How does a small protein hold on to a surface that mixes positive charges, aromatic rings and exposed backbone? Charged and polar groups give up water when they are covered and need partners in return, while nonpolar groups need a close fit. This site on the ribonuclease P protein component from Veillonellaceae poses both problems to a 66-residue minibinder. Every structure here, and every gain, loss or tie, is computed rather than measured.

Target sequence: MYELTKEQRLCKNHEYQLVYRRGKSYVNRRVVLYVLPRSPKQPTRIGFVTGKKIGCAVERNRCRRLMKEVYRLHQFELRDGFDLVLIGRSSLKYAGYKDAEHSILQLFRHARVLKKK

Starting binder: MVAGMSDAELERAAAEIVRRQSAGSADENRELARSFVRYAAKYRQRVPPQQSFNRFLLYEFGVDLN

A model of the two together, with the target as the first chain:
């Protein structure tokens, strides 16, 4: 099991605010990714967010879990040294795992946060 | 800063940001750029265009900034 530890999570509001303010955003129809470069010696950390426009609390929670699951299974493909925030857009609520995976990996490639082979 | 940009400058900045940072179709990217221009022209924030775009995405998707 690829569990996400506390050290891999953005936990504090000011950490999210810094990423939004100083990071670079990437977007497709299902998700938004904010990327803030940090020291390459630090592990990459991630936060998962859904806005109220996505739907009700149950739908938002499902979308958050879906993004977490995609990240959990792909976390070892990411380079160290980033603070990331993934934000689910409204179309994510209709996505299965494969669709969410495609959309999230597309942004990881676009933002160049993946390890090279 | 967005506050001091002409409409033409804003449209060029929006197109460049979207080209670099949006992975949508050409139509989706065009619509996103137009939406950002409307937002930026409406609020004319005293921030660089990149930071305005970051705020626009949070605004557009209803993310609470509290």
């Amino acid at each position: 099991m690829y569990e996400l530890t506390k050290e891999q999570r953005l936990c504090k509001n000011h950490e999210y605010q810094l990423v939004y303010r100083r990071g670079k955003s990437y977007v497709n129809r299902r998700v938004v990714l904010y990327v803030l470069p940090r020291s390459p010696k630090q592990p990459t950390r991630i936060g998962f967010v859904t806005g109220k426009k996505i739907g009700c609390a149950v739908e938002r929670n499902r979308c958050r879990r879906l993004m977490k699951e995609v990240y959990r299974l792909h976390q070892f493909e990411l380079r160290d040294g980033f603070d990331l925030v993934l934000i689910g857009r409204s179309s994510l609520k209709y996505a299965g795992y494969k669709d969410a995976e495609h959309s999230i990996l597309q942004l990881f490639r676009h933002a160049r946060v993946l390890k090279k082979k | 800063m967005v506050a001091g940009m002409s409409d033409a400058e804003l449209e060029r900045a929006a197109a460049e940001i979207v080209r670099r940072q949006s992975a949508g179709s050409a139509d989706e990217n065009r619509e996103l750029a137009r939406s950002f221009v409307r937002y930026a022209a409406k609020y004319r924030q005293r921030v660089p265009p990149q930071q305005s775009f970051n705020r626009f995405l949070l605004y557009e998707f209803g993310v609470d900034l509290n």

What happens with S22Y/A23M/G24Y/E28D? Binder A23 pairs its backbone with target V27 and rests against Q106, while the other three only graze the target. Computed binding goes down sharply, and no reliable pose emerges. Three larger side chains in a row may crowd the loop, but no single mutation can be blamed.

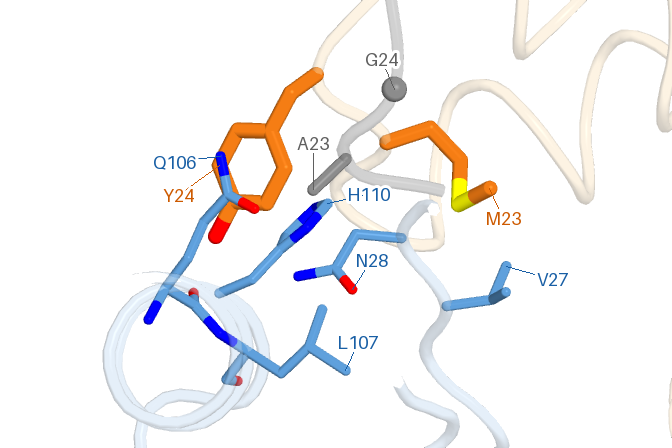
A23M and G24Y laid onto the earlier pose near target V27, N28, Q106, L107 and H110, with old side chains gray, new ones orange and target residues blue. In every panel, a dashed line is a polar contact in that particular model; the text counts only contacts that most of the models share.

Binder Q21 hydrogen-bonds to the side chain and backbone of target S25 and to the backbone of V27, so how does Q21N fare? It comes out behind in the prediction. The backbone bonds survive, but the bond to the S25 side chain disappears, probably because asparagine has less reach.

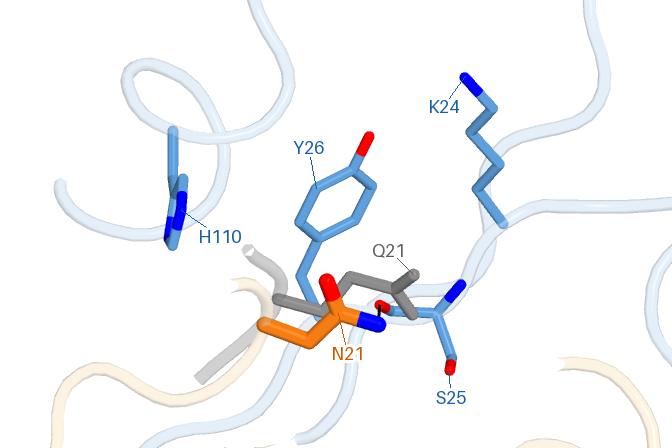
Q21N beside target K24, S25, Y26 and H110.

What does G24L do to a loop glycine that only brushes target V27? It is expected to enhance affinity and is carried forward. Leucine lies against target N28 and R29, and binder Q51 now meets target R21. The added packing seems to outweigh the loss of binder Q21's bond to the target S25 side chain.

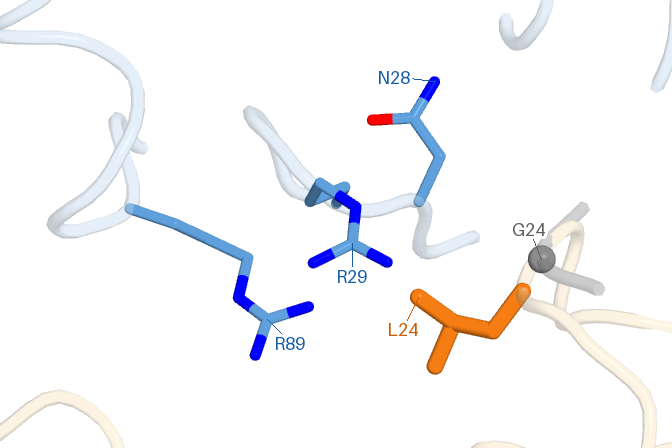
G24L beside target N28, R29 and R89.

How about N54H/N66Q? Binder N54 hydrogen-bonds to target Y20, G23, S25 and Y34, whereas binder N66 only skims target N13 and Q17. The pair falls far behind in the prediction, without a dependable pose. A histidine ring may not fit asparagine's polar network, though this round alone cannot separate the mutations.

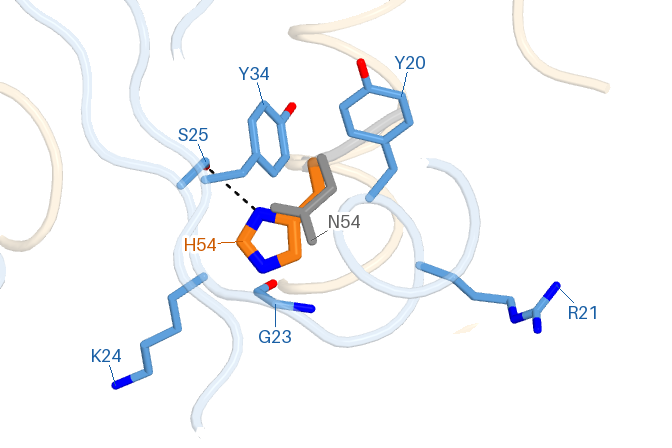
N54H among target Y20, G23, S25 and Y34.

With binder A23 bonded to target V27 and binder Q51 resting on target R21, what follows from A23Y/Q51L? Computed binding drops steeply, and the binder cannot be placed with confidence. Tyrosine may be too bulky, or leucine a poor neighbor for arginine.

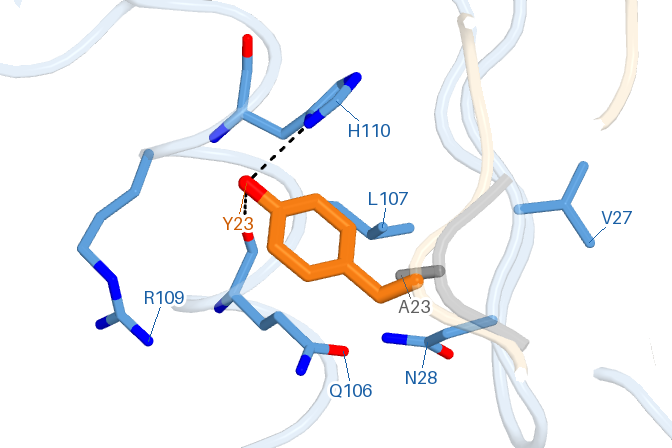
A23Y near target V27, N28, Q106 and H110.

What if A23H alone replaces that alanine, which pairs with the backbone of target V27? It is expected to reduce affinity. Yet histidine keeps the pairing, contacts target N28, Q106 and H110, and hydrogen-bonds to H110, while binder Q21 regains its lost bond. These contacts do not explain the decline.

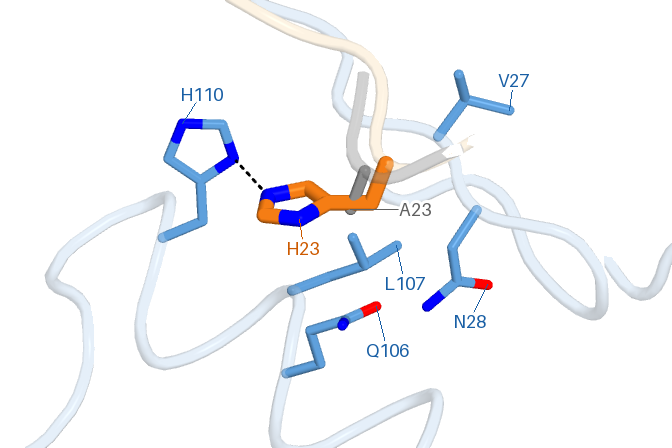
A23H near target V27, N28, Q106 and H110.

What does N66Q do by itself, where the binder's tail skims target N13 and Q17? Computed binding stays about level, and the mutation is not kept. Glutamine makes equally faint contact, which points to N54H as the likely trouble in the earlier pair.

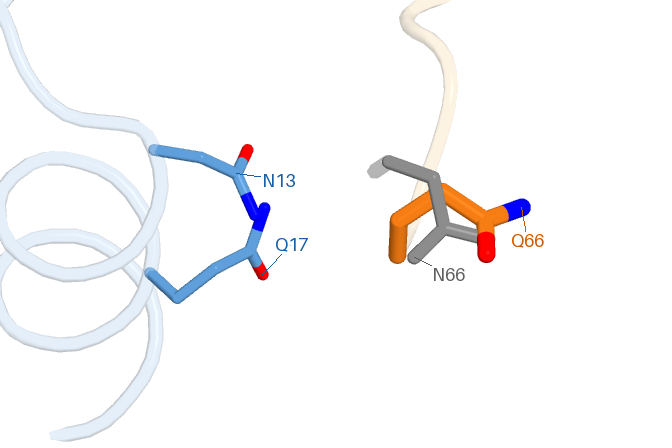
N66Q beside target N13 and Q17.

Binder L58, in the third helix, sits against target Y20 and Y34, so what comes of L58V? Computed binding goes far down. Valine still touches both rings and even adds a backbone hydrogen bond to Y34. Its shorter, beta-branched side chain may fill the space less well and suit a helix less.

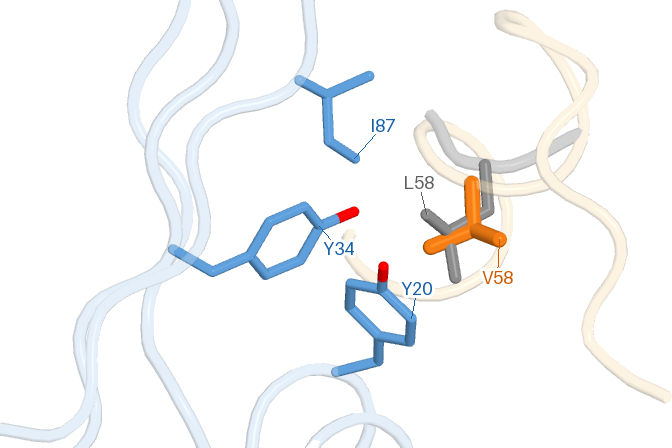
L58V against target Y20, Y34 and I87.

What is the effect of Q51E, which puts a negative charge where glutamine leans on target R21? The prediction is essentially unchanged, so glutamine stays. Glutamate touches the same arginine but forms no salt bridge in this model.

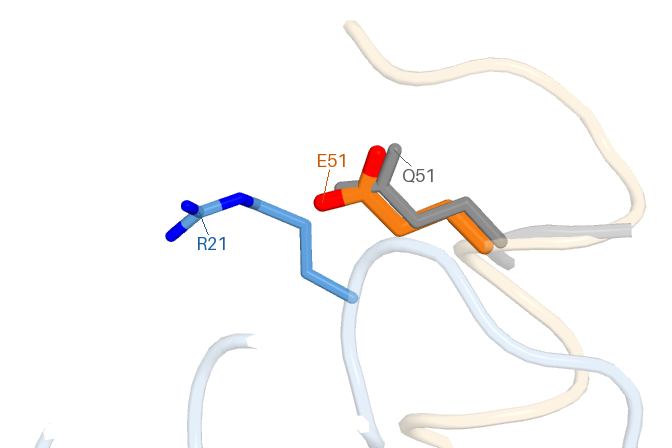
Q51E beside target R21.

And a charge reversal, R20E, at a residue whose backbone bonds to target H110? This is a predicted tie and is not adopted. The backbone bond persists, glutamate forms a salt bridge with target K24, and binder Q21 also meets that lysine. The cost of shedding water may offset the attraction.

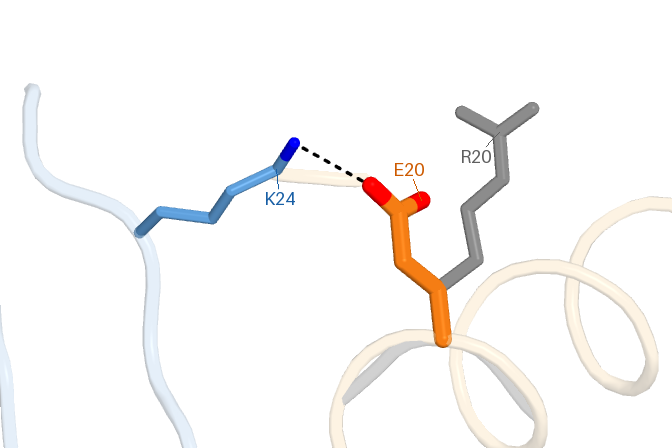
R20E beside target K24.

How does A23E/R55L compare, given that binder A23 pairs with target V27 and binder R55 has no lasting contact? It comes out ahead in the prediction and, with G24L, makes the best design so far. Glutamate keeps the pairing, contacts target N28, Q106 and H110, and hydrogen-bonds to H110, while binder L55 finds no steady partner. Histidine makes similar contacts at position 23, so negative charge may suit this basic target better, but neither mutation is tested alone.

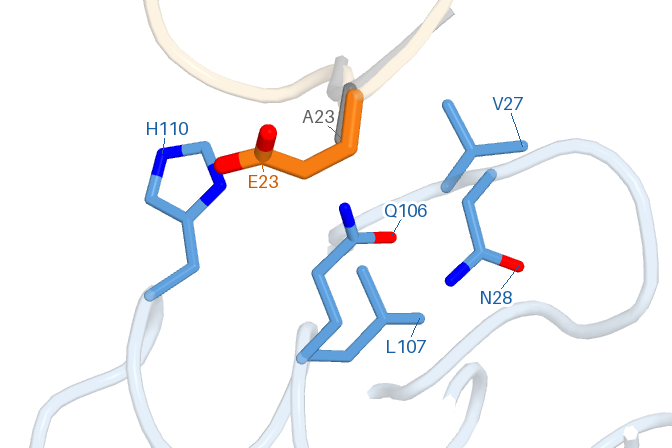
A23E near target V27, N28, Q106 and H110.

What about L57T/E60D? Binder L57 lightly touches target S25, V32 and Y34, and the backbone of binder E60 bonds to target K53. The pair is expected to reduce affinity greatly, and no trustworthy pose remains. Both replacements favor helices less, which could unsettle the third helix.

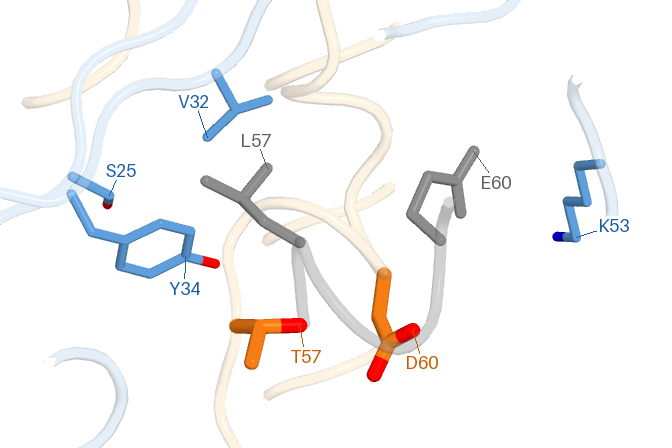
L57T and E60D laid onto the earlier pose near target S25, V32, Y34 and K53.

Where does L24G/P48S/Q51E/L57N lead? Binder L24 lies on target N28 and R29, and binder Q51 on target R21; the binder's L57 makes light contact and its P48 nothing steady. Computed binding falls a long way. The new E51 forms a salt bridge with target R21 and the new N57 bonds to target S25, but glycine loses the loop's packing, and binder E28 loses a salt bridge to target R29. Those losses plausibly outweigh the gains.

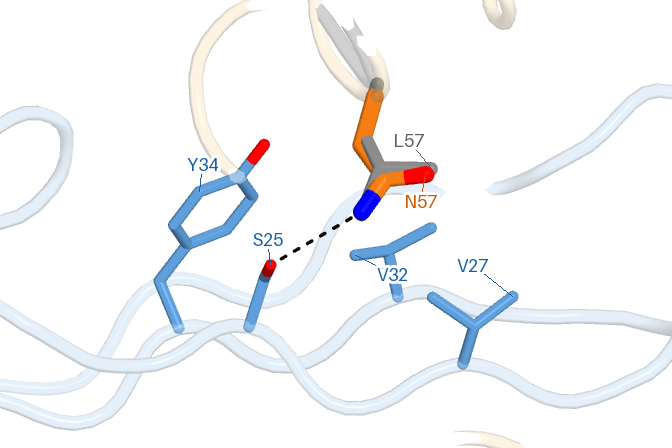
L57N near target S25, V27, V32 and Y34.

What of L24G/L57H/Y59K/N66Q, which changes the same two leucines, a tyrosine grazing target K53 and the loosely touching tail? It lands far behind in the prediction. Histidine reaches target V27 and binder positions 59 and 66 remain peripheral, while glycine again gives up target N28 and R29. Both this round and the previous one remove L24 and L57 from the binder, so either could matter.

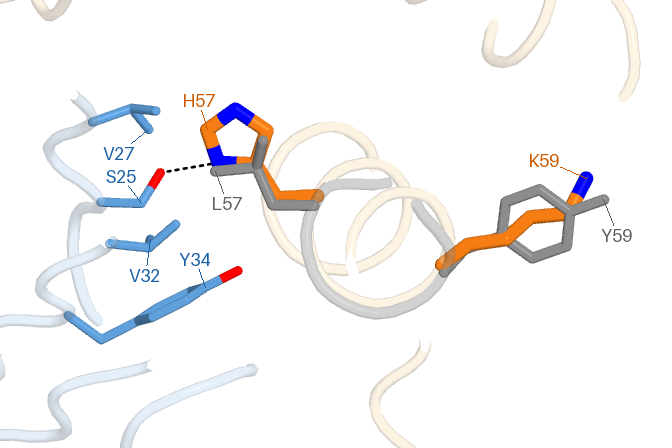
L57H and Y59K with target S25, V27, V32 and Y34.

Binder R20 bonds through its backbone to target H110 and lies near the like charge of target K24, so what does R20P do? Computed binding goes down. The bond stays and the repulsion goes, but proline probably strains the first helix.

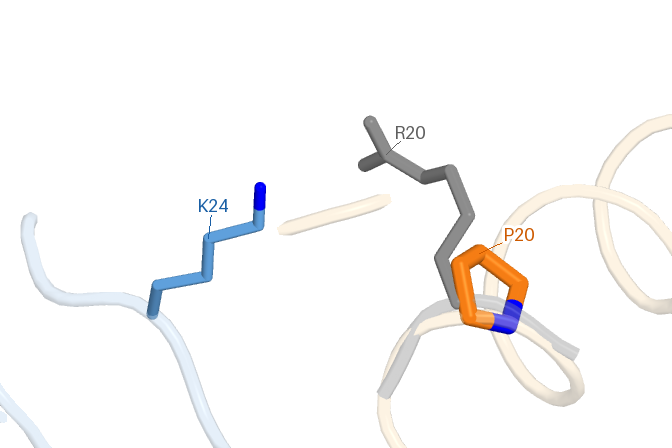
R20P beside target K24.

How does N66Q behave in the best design so far, whose tail still skims target N13 and Q17? Predicted affinity holds steady, and asparagine is retained. A backbone hydrogen bond to target N13 appears, but is perhaps worth little at a mobile chain end.

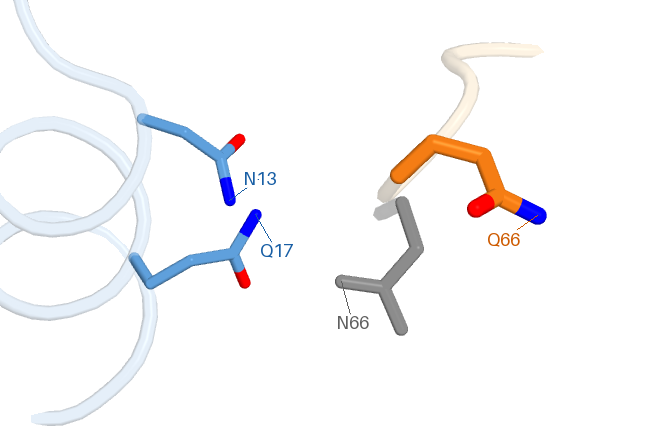
N66Q beside target N13 and Q17.

What results from Q50W/Y59Q, where binder Q50 brushes target K24 and S25 and binder Y59 brushes target K53? The expected loss of affinity is large, with no credible pose. Tryptophan may collide with the target's strand, although removing the tyrosine could also contribute.

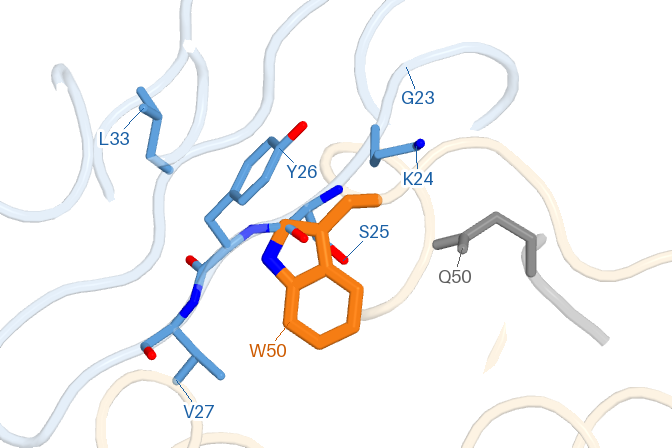
Q50W laid onto the earlier pose near target G23, K24, S25 and Y26.

What does Q51E do now, at the glutamine still resting on target R21? Computed binding hardly moves, and the mutation is set aside. Glutamate forms a salt bridge with that arginine, and binder L55 touches it too, but water may compete well for these charges.

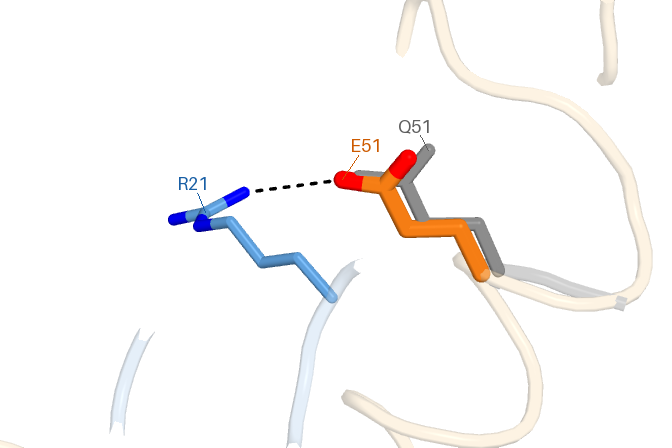
Q51E beside target R21.

How does R20E/P49L/Q51E/L65I turn out? Binder R20 bonds to target H110 near K24, binder P49 has no steady contact, and binder Q51 rests on target R21. Binder L65 lies against target Y20 and bonds through its backbone to Q17. The combination is expected to enhance affinity and is kept. The repulsion with target K24 disappears, the new E51 forms a salt bridge with target R21, and isoleucine adds packing against target Q17. Binder Q50 now meets target K24, while binder Q21 loses its bond to the backbone of target S25. Each glutamate is neutral when tried alone, so the gain may come from P49L, L65I or several small effects together.

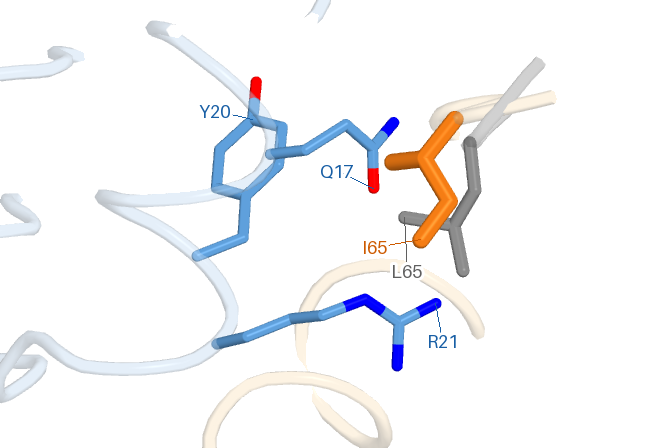
L65I beside target Q17, Y20 and R21.

The overall best design carries R20E/A23E/G24L/P49L/Q51E/R55L/L65I. It comes out far ahead of the start in the prediction, with a confidently modelled interface.

Final binder: MVAGMSDAELERAAAEIVREQSELSADENRELARSFVRYAAKYRQRVPLQESFNLFLLYEFGVDIN

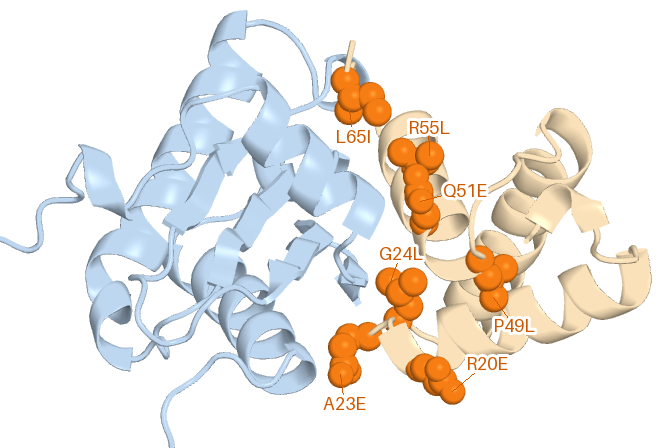
The final complex, with the target pale blue, the binder pale orange and side chains that differ from the start as orange spheres.

So what does this target want? In the binder's first loop, the predictions favor backbone pairing from positions 21 and 23 to target V27, glutamine over asparagine at 21, and leucine at 24 against target N28 and R29. They also favor designs with glutamates facing target H110, R29 and R21 from binder positions 23, 28 and 51, although an added salt bridge alone brings no clear gain.

Along the third helix and tail, the favored design keeps binder N54 in its hydrogen-bond network and a full-length leucine at 58 against target Y20 and Y34. The binder's F61, V63 and I65 supply nonpolar packing, and its backbone at 60 and 62 holds target K53 and K52. The predictions argue against valine at binder position 58, proline at 20 and histidine at 23. Less certainly, because the mutations come in groups, they also discourage bulky rings at 23, 50 and 54 and polar replacements for leucine at 57.